Engineer: The target is sulfide:quinone oxidoreductase from Aquamicrobium, possibly just one domain of it.
Target sequence: MWPFSLFGQPRKVHINLRHERFATANQIRPEDIPMLAEQGYAAVICVRPDNEQPNQPTFEEIAGEARKHGMKAFYIPVSSVPTVDQAERFKKVMANIDGPVLGYCRSGTRAAILYSLLER
Starting binder sequence: QESRAARPAALAVLRLFVDAIDARDEDDELSEEELRRLAARAFAQHSENAGAAVQILRREFSPVFSAMNPEAFASFRRFLDLIEELLERRRRQ
Structures and binding changes alike are computed here, not measured: each change reflects how favorably a structure prediction model rates the variant's interface. What's the likely effect of D22Y/F65W, with D22 in helix 1 and F65 in helix 3?

Analyst: Likely a loss in predicted binding, so the parent sequence stays as it is. In the parent sequence, the binder's D22 forms a salt bridge with the target's R110 and lies against it, while F65 rests on the target's T109. In the variant, the model can't place Y22 or W65 with confidence. Tyrosine carries no negative charge to offer R110, which probably hurts, though the larger ring at 65 may matter as much. The two edits aren't separated.

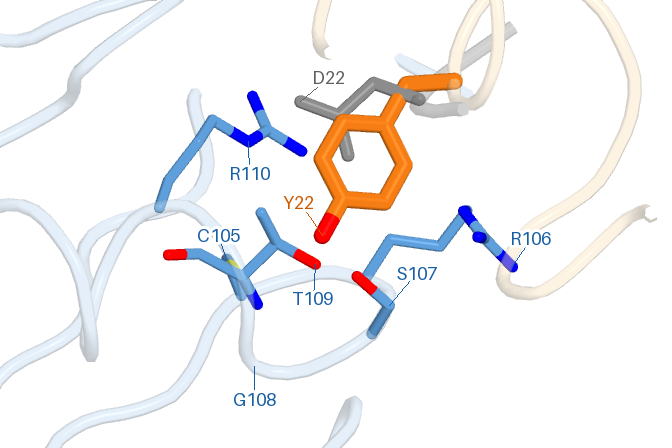
Close-up of D22Y laid onto the earlier design's pose, with the old side chain gray, the new one orange and target residues, including R106, S107 and R110, blue. The close-ups each come from a single predicted structure, whose polar contacts are dashed; the text counts only contacts that most of the models share.

Engineer: Is the L14A/D25R variant worse at binding than the parent sequence? L14 is in helix 1 and D25 is in the loop after it.

Analyst: Yes, worse by prediction, and neither edit is kept. L14 sits against the target's V81, and D25 hydrogen-bonds to the target's Q53. Neither A14 nor R25 gets a dependable position in the model. Alanine has much less greasy surface to set against a valine, a plausible part of the loss. R25 also reverses the charge at its position, and the pair can't be untangled.

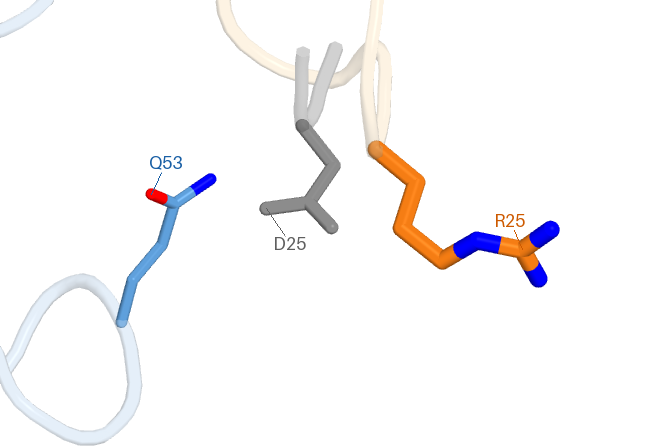
Close-up of D25R laid onto the earlier design's pose, with target Q53 drawn.

Engineer: In a hypothetical where the parent sequence acquires L14V/M68S, which direction would binding move? M68 is in helix 3.

Analyst: Downward, most likely, so the parent sequence is unchanged. L14 covers the target's V81, and M68 rests on the target's G108 and T109. The model is unsure where both V14 and S68 go. Each new side chain is smaller than the old one, and serine is polar too, so lost hydrophobic contact is a reasonable inference. How much each edit contributes is unknown.

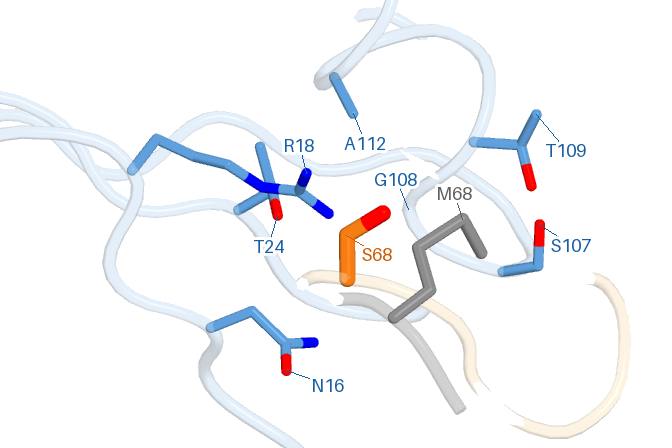
Close-up of M68S laid onto the earlier design's pose, with target residues including R18, S107, G108 and T109 drawn.

Engineer: Would the V64I/F65Y variant be a stronger or a weaker candidate for binding the target? Both residues are neighbors in helix 3.

Analyst: Weaker, it seems from the prediction, and the parent sequence stands. V64 touches the target's A112 with its side chain, and its backbone hydrogen-bonds to the target's R18. F65 lies on the target's T109. I64 and Y65 both lack a trustworthy placement. Isoleucine is still greasy but bulkier than valine, and tyrosine adds a polar hydroxyl to the ring. Either change could be the costly one.

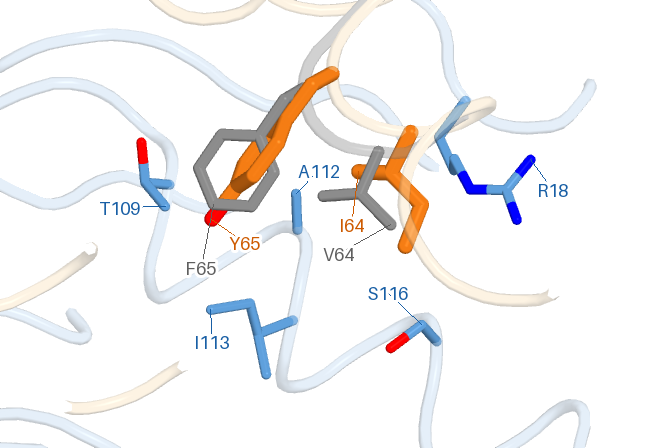
Close-up of V64I/F65Y, with target residues R18, T109, A112, I113 and S116 drawn.

Engineer: What's the likely effect of R24L, in the loop that follows helix 1?

Analyst: Likely no real change in predicted binding, so the edit isn't carried forward. R24 reaches the target's R106 through its backbone, not its side chain. L24 only grazes R106, and the salt bridge between the binder's D28 and R106 disappears as well. The flat result suggests that the arginine side chain contributes little here. It also suggests that these contacts to R106 aren't decisive on their own.

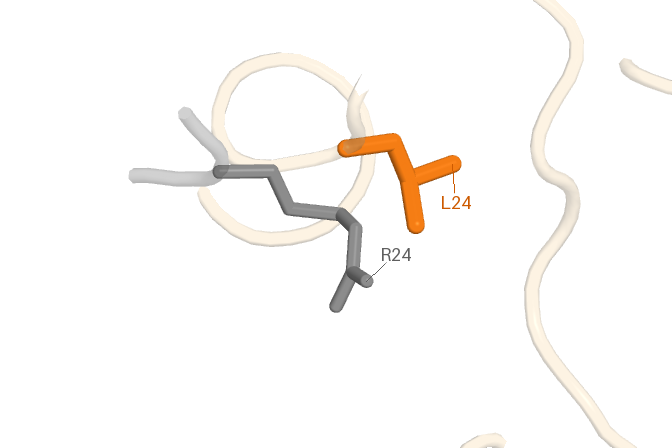
Close-up of R24L, where no target residue is close enough to be drawn.

Engineer: Is the F65Y variant worse at binding than the parent sequence when it's the only edit?

Analyst: Yes, worse by prediction, and F65 stays. The phenylalanine's contact is with the target's T109, and the model gives Y65 no clear position there. Here the edit stands alone, so the predicted loss belongs to it. Tyrosine keeps the aromatic ring and adds one hydroxyl, so the likely problem is the extra polar group in a spot that suits a plain hydrophobic ring.

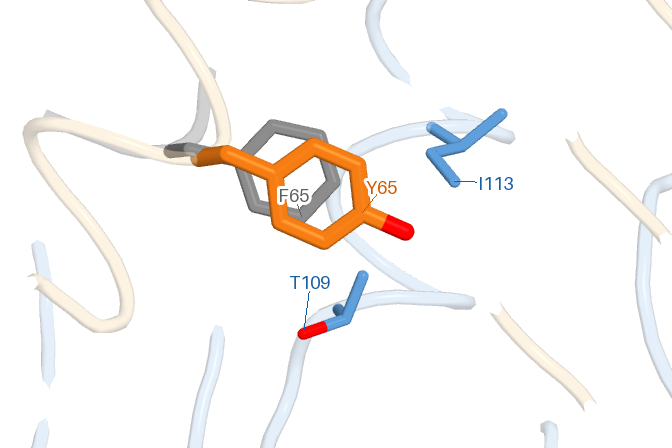
Close-up of F65Y, with target residues T109 and I113 drawn.

Engineer: In a hypothetical where the parent sequence acquires D28Y/F65R, which direction would binding move? D28 is in the loop after helix 1.

Analyst: Downward, most likely, and the parent sequence is kept. D28 forms a salt bridge with the target's R106, and F65 rests against the target's T109. Neither Y28 nor R65 is placed reliably. The pair swaps an acid for a neutral ring and a hydrophobic ring for a charged chain. The second swap is a likely contributor, since even the mild change to tyrosine at 65 is predicted to cost binding.

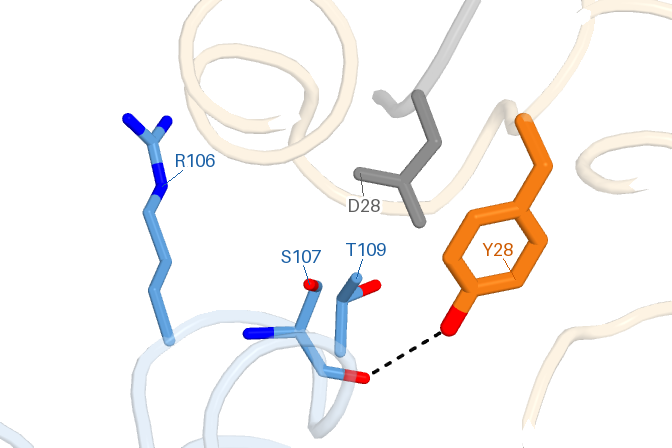
Close-up of D28Y, with target residues R106, S107 and T109 drawn.

Engineer: Would the R15V/I21D/R24D/V64N variant be a stronger or a weaker candidate for binding the target? Positions 15 and 21 are in helix 1, 24 is in the loop, and 64 is in helix 3.

Analyst: Weaker, it seems, and by a wide predicted margin. None of the four edits is kept. R15 lies along the target's V81, I21 and R24 each make a backbone hydrogen bond to the target's R106, and V64 covers A112 while its backbone bonds to R18. All four replacements are left without a confident position. N64 puts a polar group where a hydrophobic one met A112, which may be part of the damage, but four edits together can't be ranked.

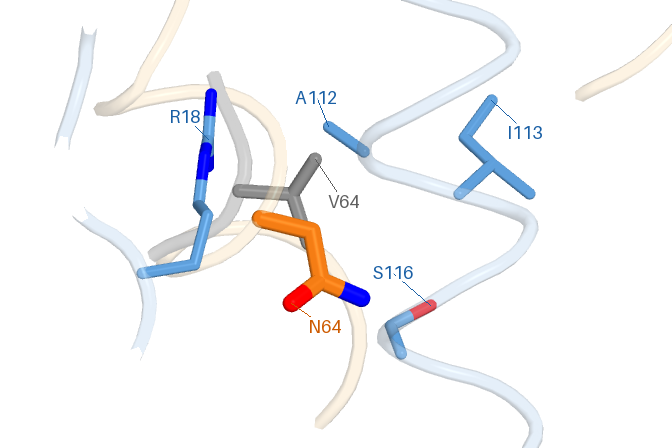
Close-up of V64N laid onto the earlier design's pose, with target residues R18, A112, I113 and S116 drawn.

Engineer: What's the likely effect of L11H/L14V/D22N/D25E? The first three are in helix 1, the fourth in the loop.

Analyst: Likely a loss in predicted binding, with the parent sequence unchanged. L11 only skims the target's V81, while L14 sits firmly on it. D22 pairs with R110, and D25 hydrogen-bonds to Q53. The model isn't sure of any of the four new side chains. N22 is close to aspartate in size but has no charge, so a weakened attraction to R110 is a fair inference. The other three edits may matter too.

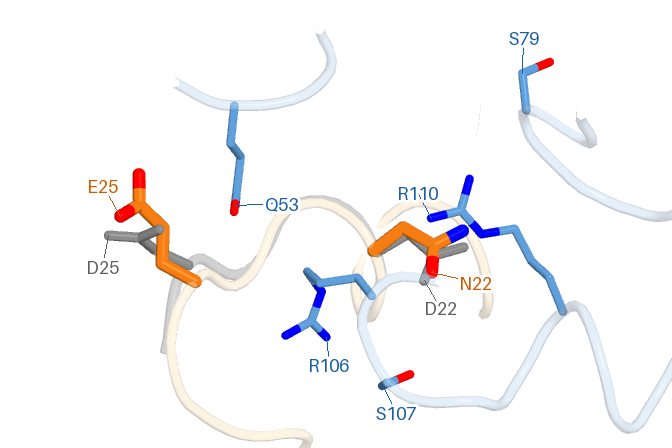
Close-up of D22N/D25E, with target residues Q53, S79, R106, S107 and R110 drawn.

Engineer: Is the L14F/R24T/V64R/M68Q variant worse at binding than the parent sequence? It changes helix 1, the loop and two places in helix 3.

Analyst: Yes, far worse by prediction, so all four edits are dropped. L14 rests on V81, the backbone of R24 bonds to R106, V64 meets A112 and R18, and M68 lies on G108 and T109. Every replacement comes out with an uncertain position. R64 is the most suspect, because it brings a positive charge close to the target's own R18. That remains a guess while the edits travel together.

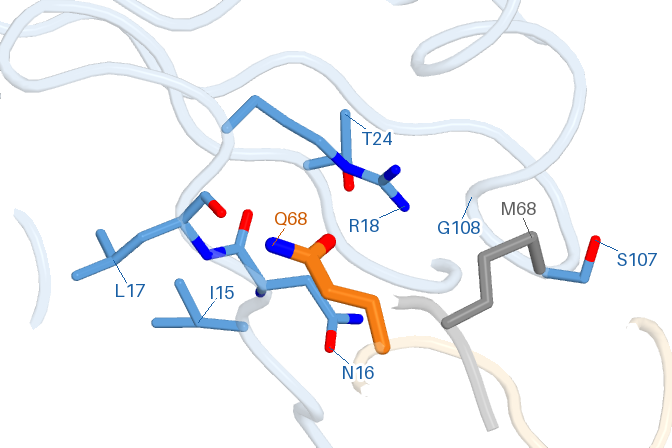
Close-up of M68Q laid onto the earlier design's pose, with target residues including N16, R18, S107 and G108 drawn.

Engineer: In a hypothetical where the parent sequence acquires F65Q alone, which direction would binding move?

Analyst: Downward, most likely, so phenylalanine is retained. F65 gives the target's T109 a hydrophobic ring to rest against, and Q65 has no settled place in the model. Glutamine is polar and has no ring. As with F65Y, this is a single edit, so the predicted loss can be pinned to position 65.

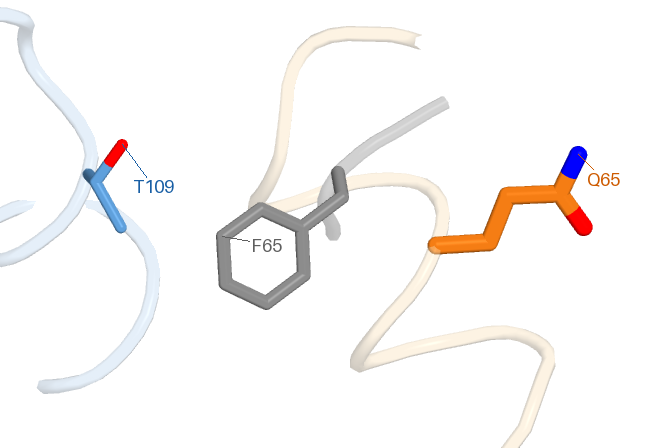
Close-up of F65Q, with target residue T109 drawn.

Engineer: Would the L14M/D22M variant be a stronger or a weaker candidate for binding the target? Both positions are in helix 1.

Analyst: Weaker, it seems from the prediction, and the parent sequence remains. L14 contacts V81, and D22 holds its salt bridge to R110. Neither methionine is modelled with confidence. Methionine at 14 is still hydrophobic, but at 22 it removes the charge that pairs with R110. That makes D22M the likelier culprit, though the variant doesn't prove it.

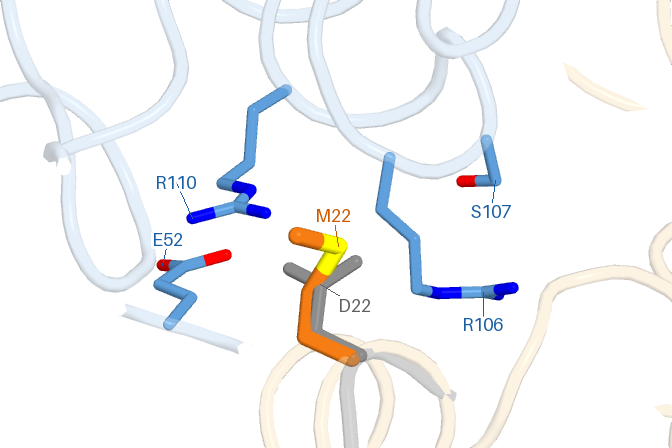
Close-up of D22M laid onto the earlier design's pose, with target residues E52, R106, S107 and R110 drawn.

Engineer: What's the likely effect of L11M, near the start of helix 1?

Analyst: Likely a gain in predicted binding, and M11 is carried forward into a new parent sequence. The contacts don't explain it. L11 just brushes the target's V81, and M11 does the same. Both side chains are hydrophobic and of similar size, so the reason for the improvement stays open.

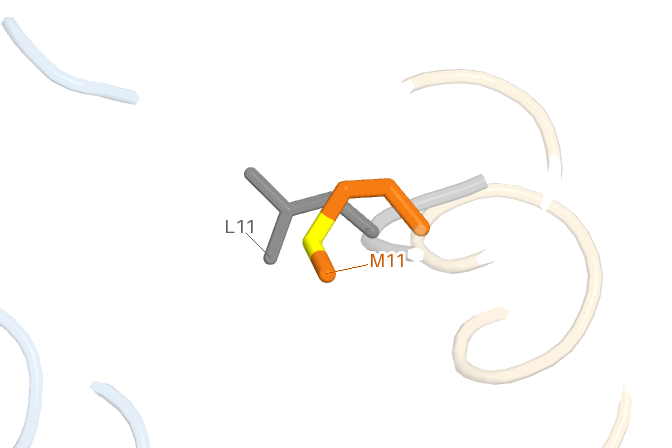
Close-up of L11M, where no target residue is close enough to be drawn.

Engineer: With M11 in place, is the R7F/R24L variant worse at binding than the parent sequence? Position 7 is in helix 1 and 24 is in the loop.

Analyst: No, it's predicted to be better, and both edits are carried forward. R7 has no lasting contact with the target, whereas F7 lies against the target's R120. The backbone of residue 24 bonds to Q53 and R106 before the edit, and only to R106 after it. Elsewhere, L14 gains I113, F61 gains L117, and E60 forms a salt bridge with R120. In exchange, I21, D22 and D28 each lose a contact with R106 or R110. Since R24L alone is predicted flat in the earlier parent, F7 is the likelier source of the gain. An aromatic ring can sit well against an arginine.

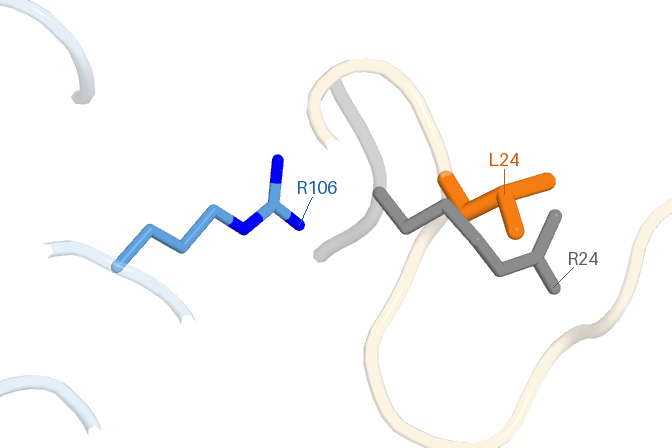
Close-up of R24L, with target residue R106 drawn.

Engineer: In a hypothetical where this new parent sequence acquires R15K/A67G, which direction would binding move? K15 would sit in helix 1 and G67 in helix 3.

Analyst: Upward, most likely, so K15 and G67 join the parent sequence. R15 rests on the target's S80 and V81, and K15 keeps only the V81 contact. A67 comes near N16 and R18 without a firm contact, while G67 makes a backbone hydrogen bond to N16. Glycine has almost no side chain, which may let the backbone come closer. The two edits arrive together, so the credit is shared.

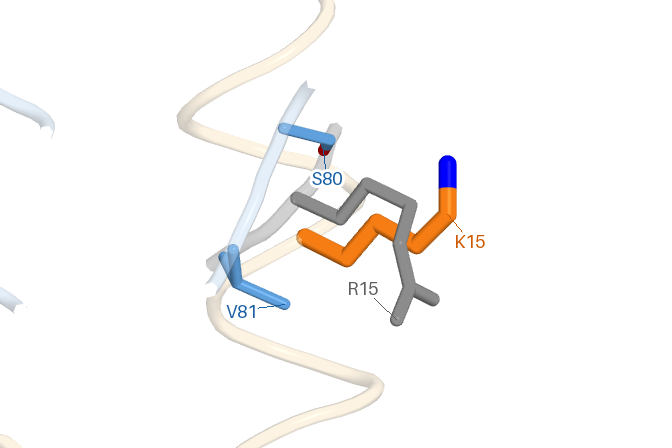
Close-up of R15K, with target residues S80 and V81 drawn.

Engineer: Would the L14I/D19T/E26R/G67D variant be a stronger or a weaker candidate for binding the target? It touches helix 1 twice, the loop, and the new glycine in helix 3.

Analyst: Weaker, it seems, and by a large predicted margin. The parent sequence keeps all four residues. L14 covers V81 and I113, D19 hydrogen-bonds to S80, E26 lies near R106, and G67 bonds to N16 through its backbone. The model can't fix any of the replacements. R26 would put a positive charge near the target's positive R106, an unfavorable match, but the loss can't be assigned to one edit.

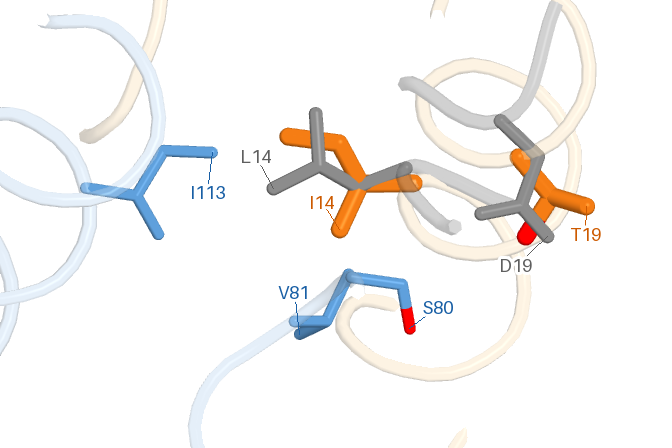
Close-up of L14I/D19T, with target residues S80, V81 and I113 drawn.

Engineer: What's the likely effect of Q1N/L16P/D25E/M68Q? Position 1 is in the leading loop, 16 in helix 1, 25 in the loop after it, and 68 in helix 3.

Analyst: Likely a gain in predicted binding, and all four edits are carried forward. Positions 1 and 16 have no steady target contact before or after. D25 merely comes close to R106, while E25 forms a salt bridge with it. M68 rests on G108 and T109, whereas the side chain of Q68 hydrogen-bonds to R18 and to the backbone of S107. Elsewhere, V18 reaches I113, D22 bonds to S107 and E26 to H14, while L14 lets go of I113. Polar contacts at 25 and 68 probably help, but both edits also appear in earlier losing groups, so their value may depend on the company they keep.

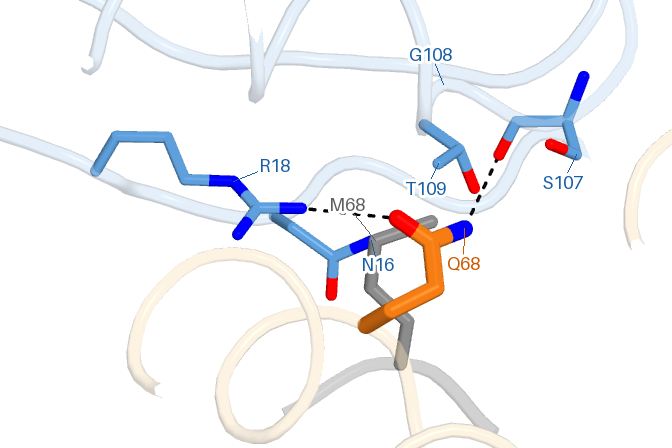
Close-up of M68Q, with target residues N16, R18, S107, G108 and T109 drawn.

Engineer: Is the A5R/P16F variant worse at binding than this latest parent sequence? Both positions are in helix 1.

Analyst: No, they're comparable by prediction, so the edits aren't adopted. Neither position has a steady target contact, before or after. The contacts from V18 to I113, D22 to S107 and E26 to H14 all vanish, yet the prediction holds level. The contacts don't explain that, and it warns against treating any one of those three as essential.

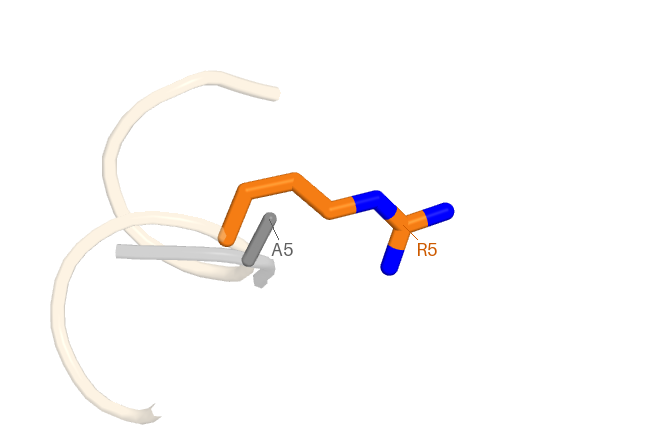
Close-up of A5R, where no target residue is close enough to be drawn.

Engineer: In a hypothetical where the parent sequence acquires M11Y/V18H/E60Q/P63Y, which direction would binding move? The first two are in helix 1, the others in helix 3.

Analyst: Downward, most likely, and a long way, so the parent sequence stands. M11 skims V81, V18 lies on V81 and I113, E60 forms a salt bridge with R120, and P63 bonds to R18 through its backbone. All four new side chains are uncertain in the model. H18 is more polar than valine, and Q60 has no charge for R120. Both are plausible costs, with no way to divide the loss.

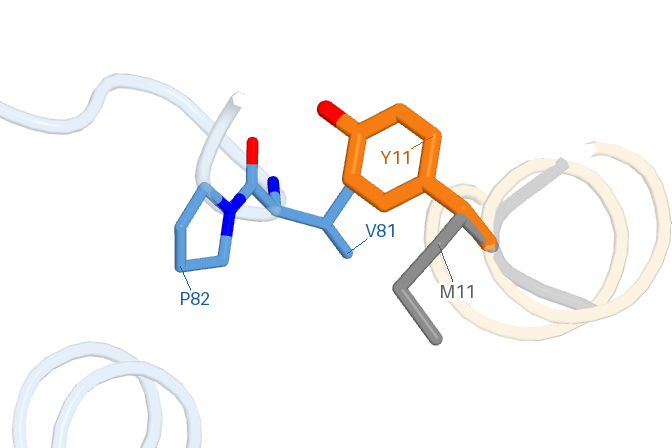
Close-up of M11Y laid onto the earlier design's pose, with target residues V81 and P82 drawn.

Engineer: Which sequence is the overall best, then?

Analyst: The one carrying Q1N, R7F, L11M, R15K, L16P, R24L, D25E, A67G and M68Q. It's predicted to bind far better than the starting design, with a confidently modelled interface. Whether it really binds is unknown.
Final binder sequence: NESRAAFPAAMAVLKPFVDAIDALEEDDELSEEELRRLAARAFAQHSENAGAAVQILRREFSPVFSGQNPEAFASFRRFLDLIEELLERRRRQ

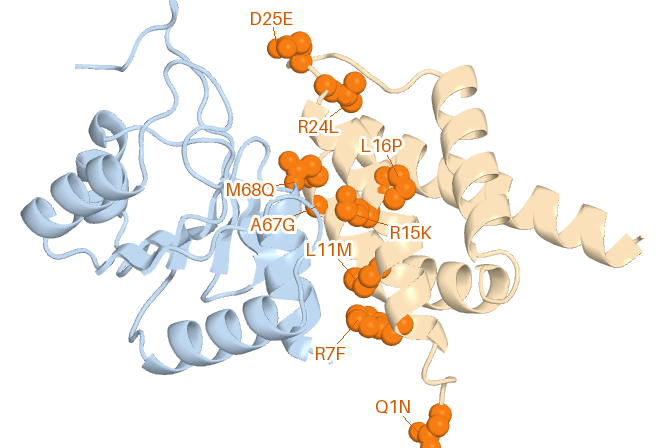
The whole final complex, with the target pale blue, the binder pale orange and the side chains that differ from the start shown as orange spheres.

Engineer: What does this target want from a binder?

Analyst: The predictions favor two helices that set hydrophobic side chains against the target's V81, T109, A112, I113 and L117, with acids placed to meet its arginines.

Position 65 gives the clearest lesson. It favors phenylalanine: tyrosine and glutamine are each predicted worse alone, and tryptophan and arginine fall in losing pairs. Leucine at 14 and valine at 64 look worth keeping, since every replacement tried there sits in a losing group, though never alone. Valine at 18 belongs with them on thinner evidence.

For charge, the predictions favor aspartate at 22 facing R110, and glutamates at 2 and 60 facing R120 and at 25 facing R106. Aspartate at 19 suits S80. Phenylalanine at 7 offers R120 a ring. Glutamine at 68 can reach R18 and S107, but it's predicted to help only in the later background. At 24 the backbone makes the contact, so leucine is tolerated.

What to avoid is mostly inference from grouped edits: added positive charge near R18 and R106, neutral side chains at 22 or 60, and polar ones at 64 or 65. Single contacts deserve caution as well, because some come and go while the predicted binding stays level.